An exposed phenylalanine sat amid the mostly helical site on 6,7-dimethyl-8-ribityllumazine synthase from Alphaproteobacteria, the target of this 65-residue minibinder. All structures and binding effects described here came from computation, not measurement.

Target: MGEIRLTNFKVLIVISKYYKEISDNLLNSAIAFIQNKNVNFDILEVPGALEIPQAINLQVKNMNSSEFNYDGYIALGCVIRGETYHFEIVSNESNRALMNVAINNRIPIGNGIITTYNYDQALKRSFEKGHEASKACLELIKIHNTTNSLDQV

Starting binder: MTELERDIERLNRLLAQLEEIIEAAVESGSIKHVRKLRKKYIGIAAEHSALAPKIQRQQRELAAQ

Predicted structure:
């Protein structure tokens, strides 16, 4: 009853695939969730977590141009201490930049960047993190569209 | 029940199976067990990925009528 249908929405999955097992889990769980909701998607691969927020920012279009953009974005990646050079910098700056891109551009972004201290923790979290990020993205799309409808009144 | 309705029910069951594996992996204390779960997960995810586009096309075609 006022529920916004997600049919015909499109999201961009931006993923770094340095850790194959983990990125496979992240991607599969994200895709299964959004396909179950009839949401279309494209995938953009980037070299590392630092490139994820930059890639999203480059994809965003000015509202005045009205060029088509994605309705939302899903960030997928993994940063593991001891295996990622400059772990704290990569982890903190990736997440800080991602939040800034989302807020400054007023766009839905689900954050699925795993930051952990070891591989086993990352692998376990990778089963759920893609699903969680996708769910968050779709909920933010619903919120965004409700806000736009209110602006038209 | 139509074929489309049956396919939708199967897609929902596949997602539920994926979610069950997610819960099992989170609760597991054994990385060896987690890797076994991942193998099953990948197989179910492949079935889901094959089915979802078929359903999406059928639904779009019905909506266009």
């Amino acid at each position: 009853m006022g529920e916004i249908r997600l049919t015909n929405f499109k999201v961009l999955i931006v993923i770094s695939k340095y850790y194959k097992e983990i990125s496979d889990n992240l991607l599969n769980s994200a895709i299964a969730f959004i396909q179950n909701k009839n949401v279309n998607f494209d995938i953009l691969e980037v070299p590392g977590a630092l490139e994820i927020p930059q890639a999203i920012n480059l994809q965003v279009k000015n509202m005045n141009s009205s060029e088509f953009n994605y309705d939302g974005y899903i960030a997928l990646g993994c940063v593991i201490r001891g295996e990622t050079y400059h772990f704290e910098i990569v982890s903190n700056e990736s997440n800080r930049a991602l939040m800034n891109v989302a807020i400054n551009n007023r766009i839905p972004i689900g954050n699925g960047i795993i930051t952990t201290y070891n591989y086993d923790q990352a692998l376990k979290r990778s089963f759920e993190k893609g699903h969680e990020a996708s769910k968050a993205c779709l909920e933010l799309i619903k919120i965004h569209n409700t806000t736009n409808s209110l602006d038209q009144v | 029940m139509t074929e489309l309705e049956r396919d939708i029910e199967r897609l929902n069951r596949l997602l539920a199976q994926l979610e069950e594996i997610i819960e099992a992996a989170v609760e597991s204390g054994s990385i060896k067990h987690v890797r076994k779960l991942r193998k099953k997960y990948i197989g179910i995810a492949a079935e889901h990925s094959a089915l979802a586009p078929k359903i999406q096309r059928q639904q779009r075609e019905l909506a266009a009528q």

The binder laid two helices around that residue, target Phe127, with helix 2 running from target Asp120 at one end to target Asn40 at the other. This design served as the first lead.

The first mutant had valine in place of Ala45 and glutamine in place of Ala52, and was predicted to bind worse than the current lead. These helix 2 alanines had rested against target Asn28 and Gln35, respectively. Larger side chains may not have fitted, but the mutant had no reliable placement, and neither substitution could be singled out.

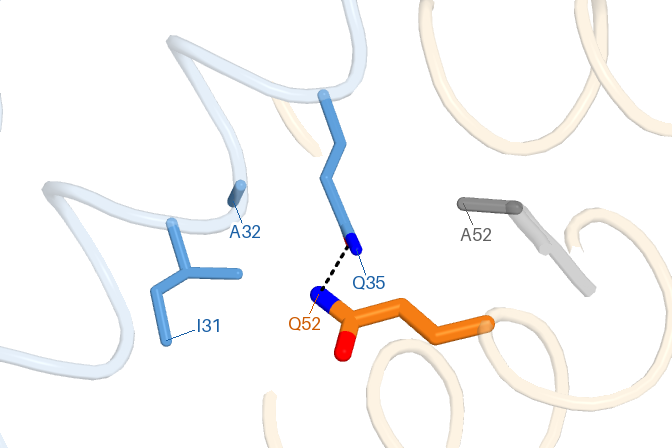
Glutamine in place of Ala52 near target Ile31, Ala32 and Gln35, with the old side chain gray, the new one orange and target residues blue. Here and below, any dashes link polar atoms that lie close in one sampled model; the discussion ignores those that don't recur across predictions.

Asparagine in place of Val34 seemed, in the model, to disfavor complex formation. The helix 2 valine had touched target Leu123, Lys124 and Phe127. A polar amide probably suited those greasy surfaces poorly, although no dependable complex emerged to show it.

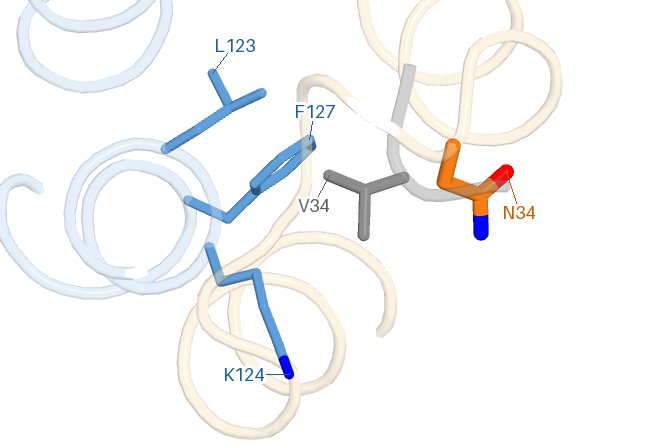
Asparagine in place of Val34, overlaid on the earlier pose beside target Leu123, Lys124 and Phe127.

For leucine in place of Ile22 with phenylalanine in place of Leu37, the prediction was a loss. Ile22 on helix 1 had lain against target Phe127 and Glu128, while Leu37 on helix 2 only grazed Phe127. Both stayed hydrophobic, suggesting a problem of shape, but the mutant's position was too uncertain to tell.

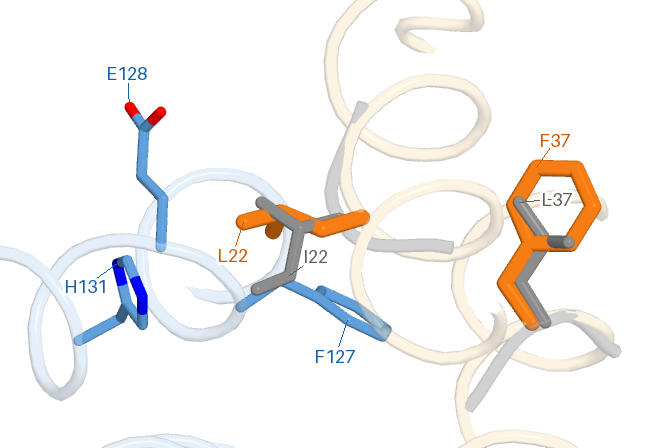
Leucine in place of Ile22 and phenylalanine in place of Leu37, overlaid on the earlier pose beside target Phe127, Glu128 and His131.

Tyrosine in place of Glu19 with glycine in place of Ala45 left predicted binding about the same. On helix 1, a hydrogen bond to target His131 became ring packing, while the glycine hardly reached target Asn28. Binder Tyr41 gained contacts as Leu11, Asn12 and Leu15 lost some, perhaps an even trade. The pair was not kept.

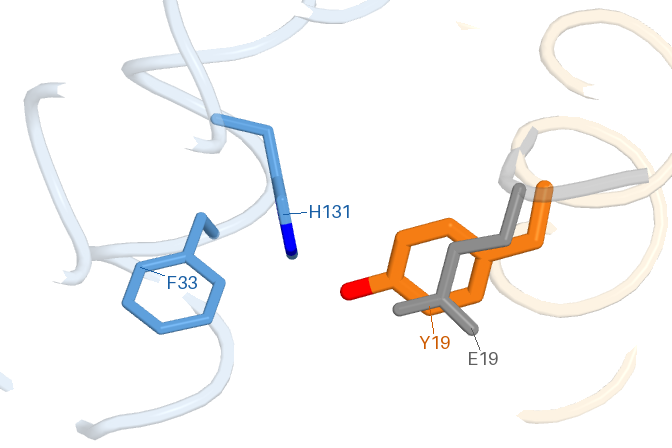
Tyrosine in place of Glu19, with target Phe33 and His131.

The mutant with valine in place of Ile31 and arginine in place of Gln56 far outperformed the current lead in predicted binding, and both were carried forward. At the start of helix 2, valine met target Asp120 as isoleucine had. At the far end, glutamine had hydrogen-bonded to target Asn40, whereas arginine bonded to the side chain and backbone of target Asn38. Its reach and multiple donors plausibly suited that loop, though it was never tested alone. Packing also grew around target Phe33 and Asn36 and thinned around Phe127.

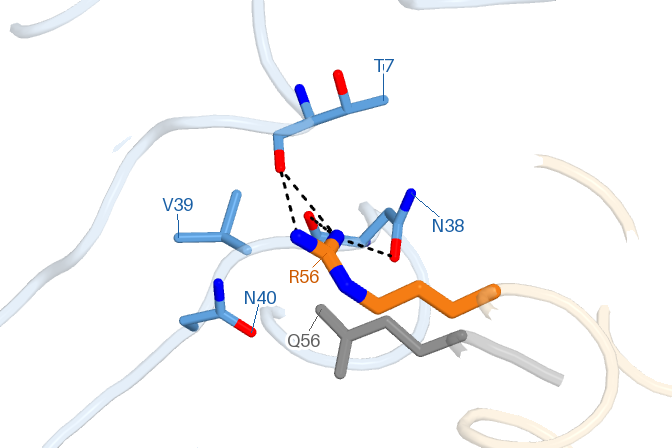
Arginine in place of Gln56, with target Thr7, Asn38, Val39 and Asn40.

With tyrosine in place of Leu18 and threonine in place of Arg38, the binder's modelled hold was far weaker. Arg38 on helix 2 had formed a salt bridge with target Asp24, hydrogen-bonded to Asn25 and leaned on Glu21 and Phe127. Threonine was probably too short for that job. Leu18 on helix 1 had only brushed target Ala32, but without a trustworthy pose, crowding by tyrosine could not be excluded.

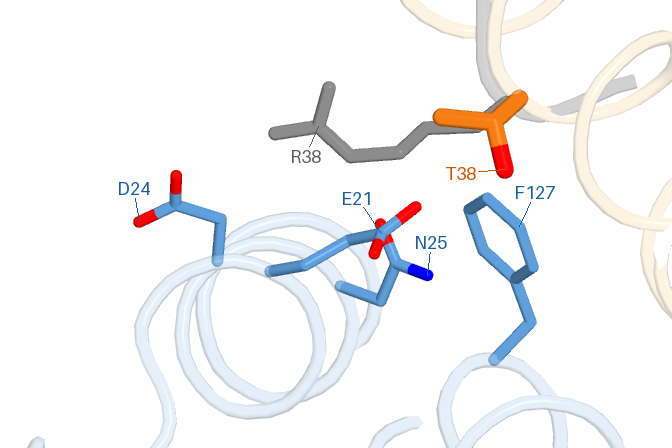
Threonine in place of Arg38, with target Glu21, Asp24, Asn25 and Phe127.

Next to the current lead, the mutant with threonine in place of Tyr41 and leucine in place of Ala52 was expected to bind far worse. The tyrosine, midway along helix 2, had covered target Asn28, Ser29 and Phe127. Threonine hydrogen-bonded to Asn28 and still met Phe127, while leucine reached target Gln35 and Phe41, where alanine had just skimmed Gln35. The whole binder shifted, so these new contacts may have come at the expense of the overall fit.

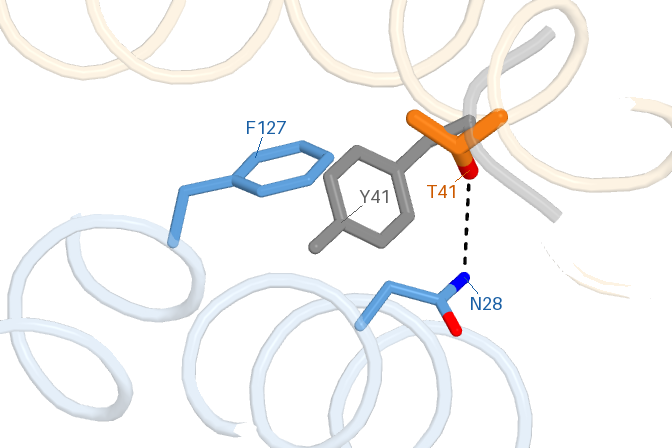
Threonine in place of Tyr41 near target Asn28 and Phe127, with the old binder overlaid on the new pose.

Alanine in place of Val26 with phenylalanine in place of Tyr41 was predicted to disfavor the complex. Shortening the helix 1 valine gave up packing against target Glu128, leaving a faint touch on Lys124. The phenylalanine kept target Ser29 and Phe127 but lost Asn28. Either the valine's bulk or the tyrosine's hydroxyl could have mattered, and extra packing around Phe127 did not compensate.

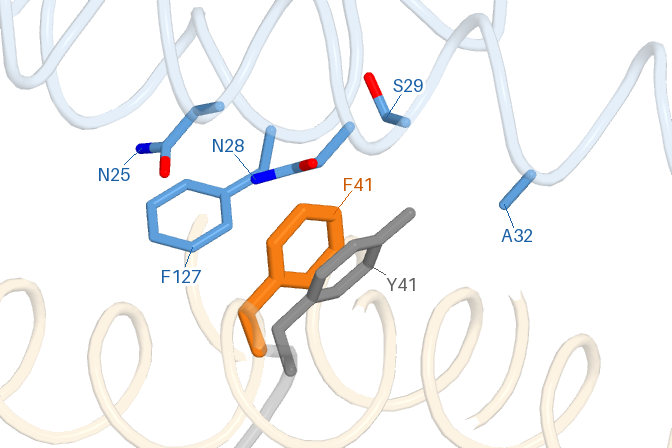
Phenylalanine in place of Tyr41, with target Asn25, Asn28, Ser29, Ala32 and Phe127.

The computed call for phenylalanine in place of Ile42 was a gain, and it joined the current lead. The helix 2 isoleucine had scarcely reached target Asn28, but the ring lay against Asp24, Asn28 and Phe127. It likely filled spare room beside the target's own ring, outweighing binder Tyr41's lost contact with Asn28.

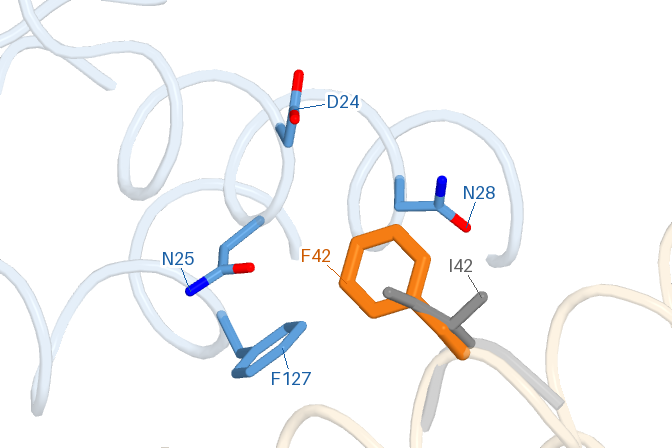
Phenylalanine in place of Ile42, with target Asp24, Asn25, Asn28 and Phe127.

Threonine in place of Val31 did not appreciably alter predicted binding, so valine stayed. Threonine preserved the packing against target Asp120 and added a hydrogen bond to it. Such a bond may only repay the cost of taking both groups away from water.

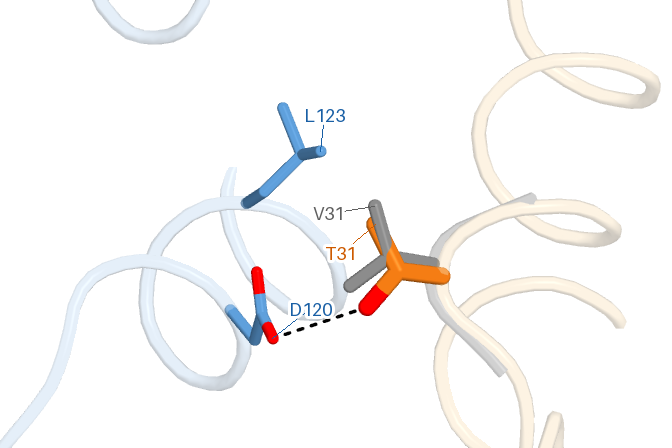
Threonine in place of Val31, with target Asp120 and Leu123.

Isoleucine in place of Ala25 roughly matched the current lead in the predictions and was not retained. The helix 1 alanine had grazed target Lys124, and isoleucine pressed against both Lys124 and Phe127. Binder Val34 lost its own contact with Lys124, however, so packing may simply have been redistributed.

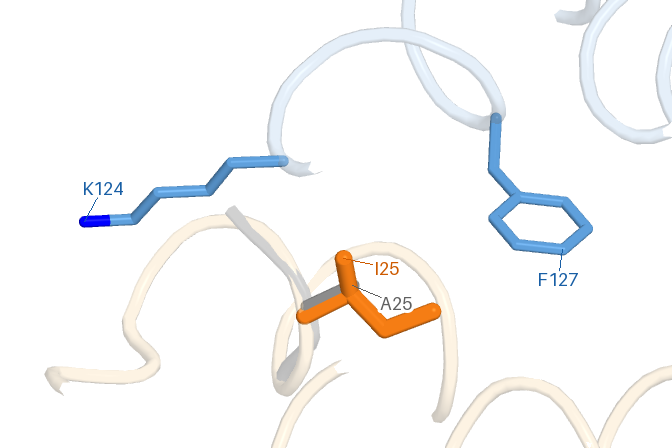
Isoleucine in place of Ala25, with target Lys124 and Phe127.

With glutamine in place of Leu11 and glutamate in place of Ala25, the predicted hold was far weaker. On helix 1, the leucine had rested on target Asn36 and the alanine had been near Lys124. No convincing pose remained, so contacts could not explain the result, though both substitutions put polar groups at nonpolar positions.

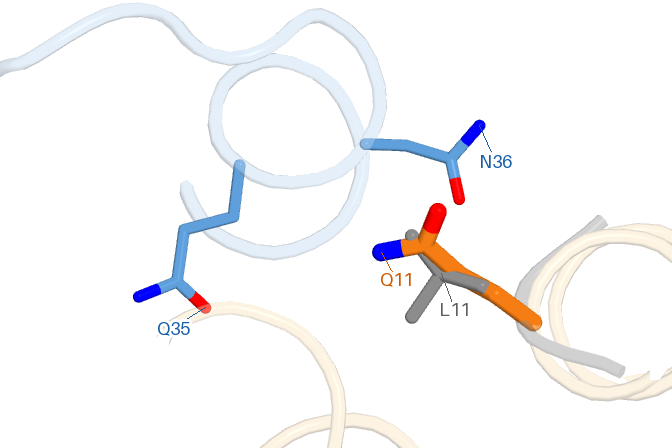
Glutamine in place of Leu11, overlaid on the earlier pose beside target Gln35 and Asn36.

The mutant with isoleucine in place of Leu11 and aspartate in place of Leu15 bound far worse in the model. Both leucines had touched target Asn36, and Leu15 also met Phe33. Isoleucine found no steady partner, while aspartate formed a salt bridge with target Lys37 in a shifted pose. A charge beside Phe33 was probably unwelcome, though the altered branching at position 11 may have contributed.

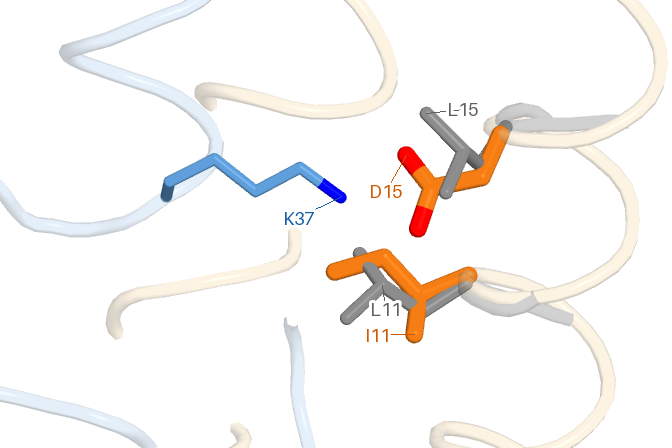
Aspartate in place of Leu15 and isoleucine in place of Leu11 near target Lys37, with the old binder overlaid on the new pose.

Relative to the current lead, phenylalanine in place of Leu15 with glycine in place of Pro53 was predicted to favor complex formation, and both were kept. The ring retained target Phe33 and Asn36 and added Ala32 and His131, apparently suiting this partly aromatic patch. Position 53 had no steady target contact before or after, but removing proline may have relaxed helix 2, where His48 and Ser49 now engaged target Gln35. The two effects could not be separated.

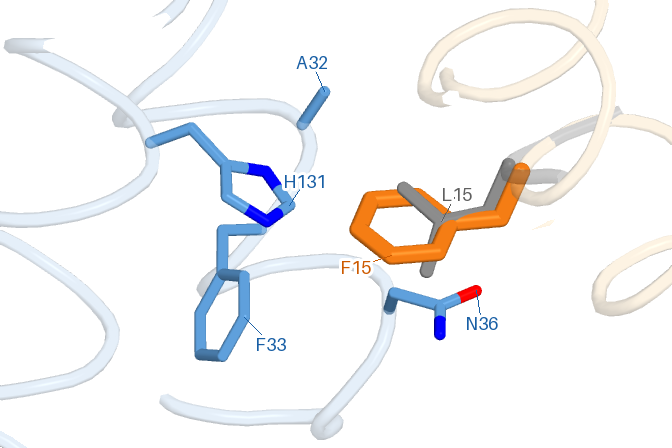
Phenylalanine in place of Leu15, with target Ala32, Phe33, Asn36 and His131.

For leucine in place of Arg38 with asparagine in place of Ser49, the computed result was a large loss. Leucine met target Leu123 and Phe127 but gave up the salt bridge to Asp24 and the hydrogen bond to Asn25. Further along helix 2, asparagine touched target Gln35 without the serine's hydrogen bond. Packing seemed a poor replacement for these polar links, although Arg38 was again not changed alone.

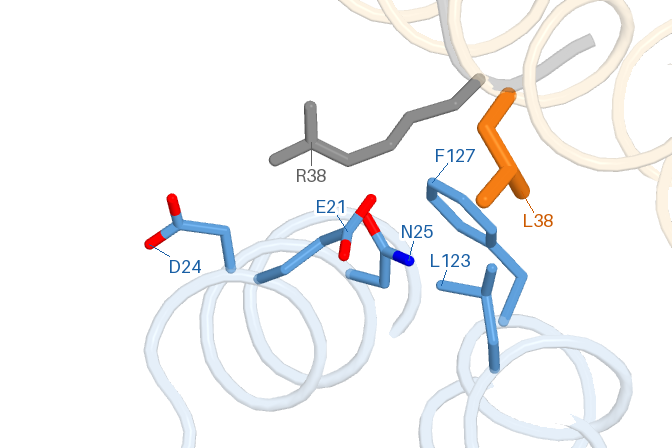
Leucine in place of Arg38, with target Glu21, Asp24, Asn25, Leu123 and Phe127.

Glutamate in place of Gln59 left modelled binding essentially unchanged and was not adopted. It kept the hydrogen bond to target Asn38 and added a salt bridge with target Arg5. Near the end of helix 2, that pair was perhaps too exposed to water to add much.

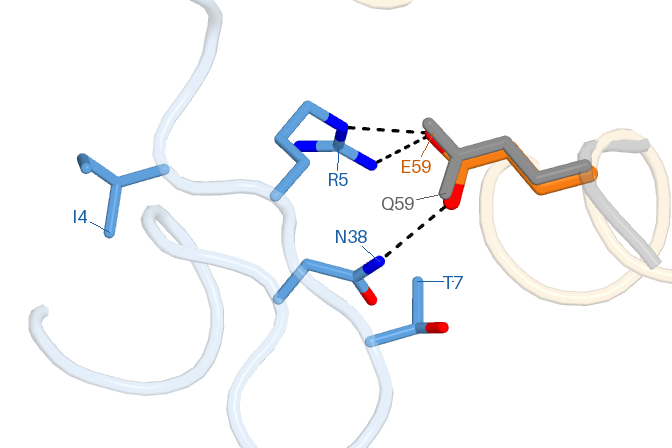
Glutamate in place of Gln59, with target Ile4, Arg5, Thr7 and Asn38.

The best design carried Phe15, Val31, Phe42, Gly53 and Arg56. It was predicted to bind far better than the start, with a confidently modelled interface.

Final binder: MTELERDIERLNRLFAQLEEIIEAAVESGSVKHVRKLRKKYFGIAAEHSALAGKIRRQQRELAAQ

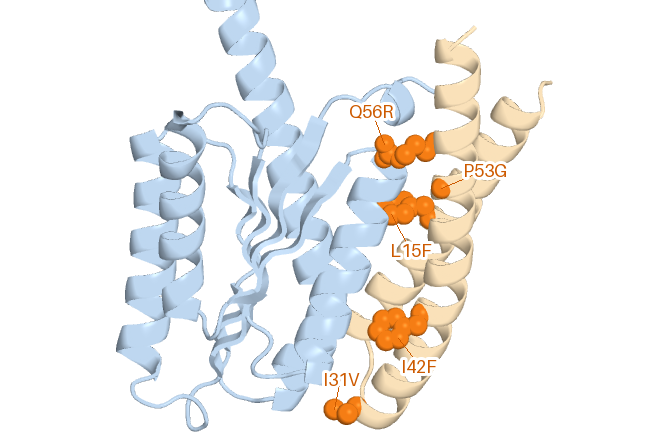
The final complex, with the target pale blue, the binder pale orange and side chains that differ from the start as orange spheres.

Overall, the predictions favored aromatic rings at binder position 15, against target Phe33 and His131, and at position 42, beside target Phe127. Around them, they favored keeping binder Tyr41 and the aliphatic Leu11, Ile22, Val26 and Val34. The preferred polar anchors were binder Arg35 and Arg38 facing target Glu21 and Asp24, binder His48 and Ser49 facing target Asn36 and Gln35, and binder Arg56 at the target's Asn38 loop. Many of these preferences rested on paired substitutions, and Arg35 and His48 were never varied.

The models argued against an amide at position 34 and, less cleanly, against a negative charge at 15, a polar residue at 11, or shorter side chains at 38 and 41. An extra hydrogen bond or salt bridge at the edges, at positions 31 and 59, brought no clear predicted benefit.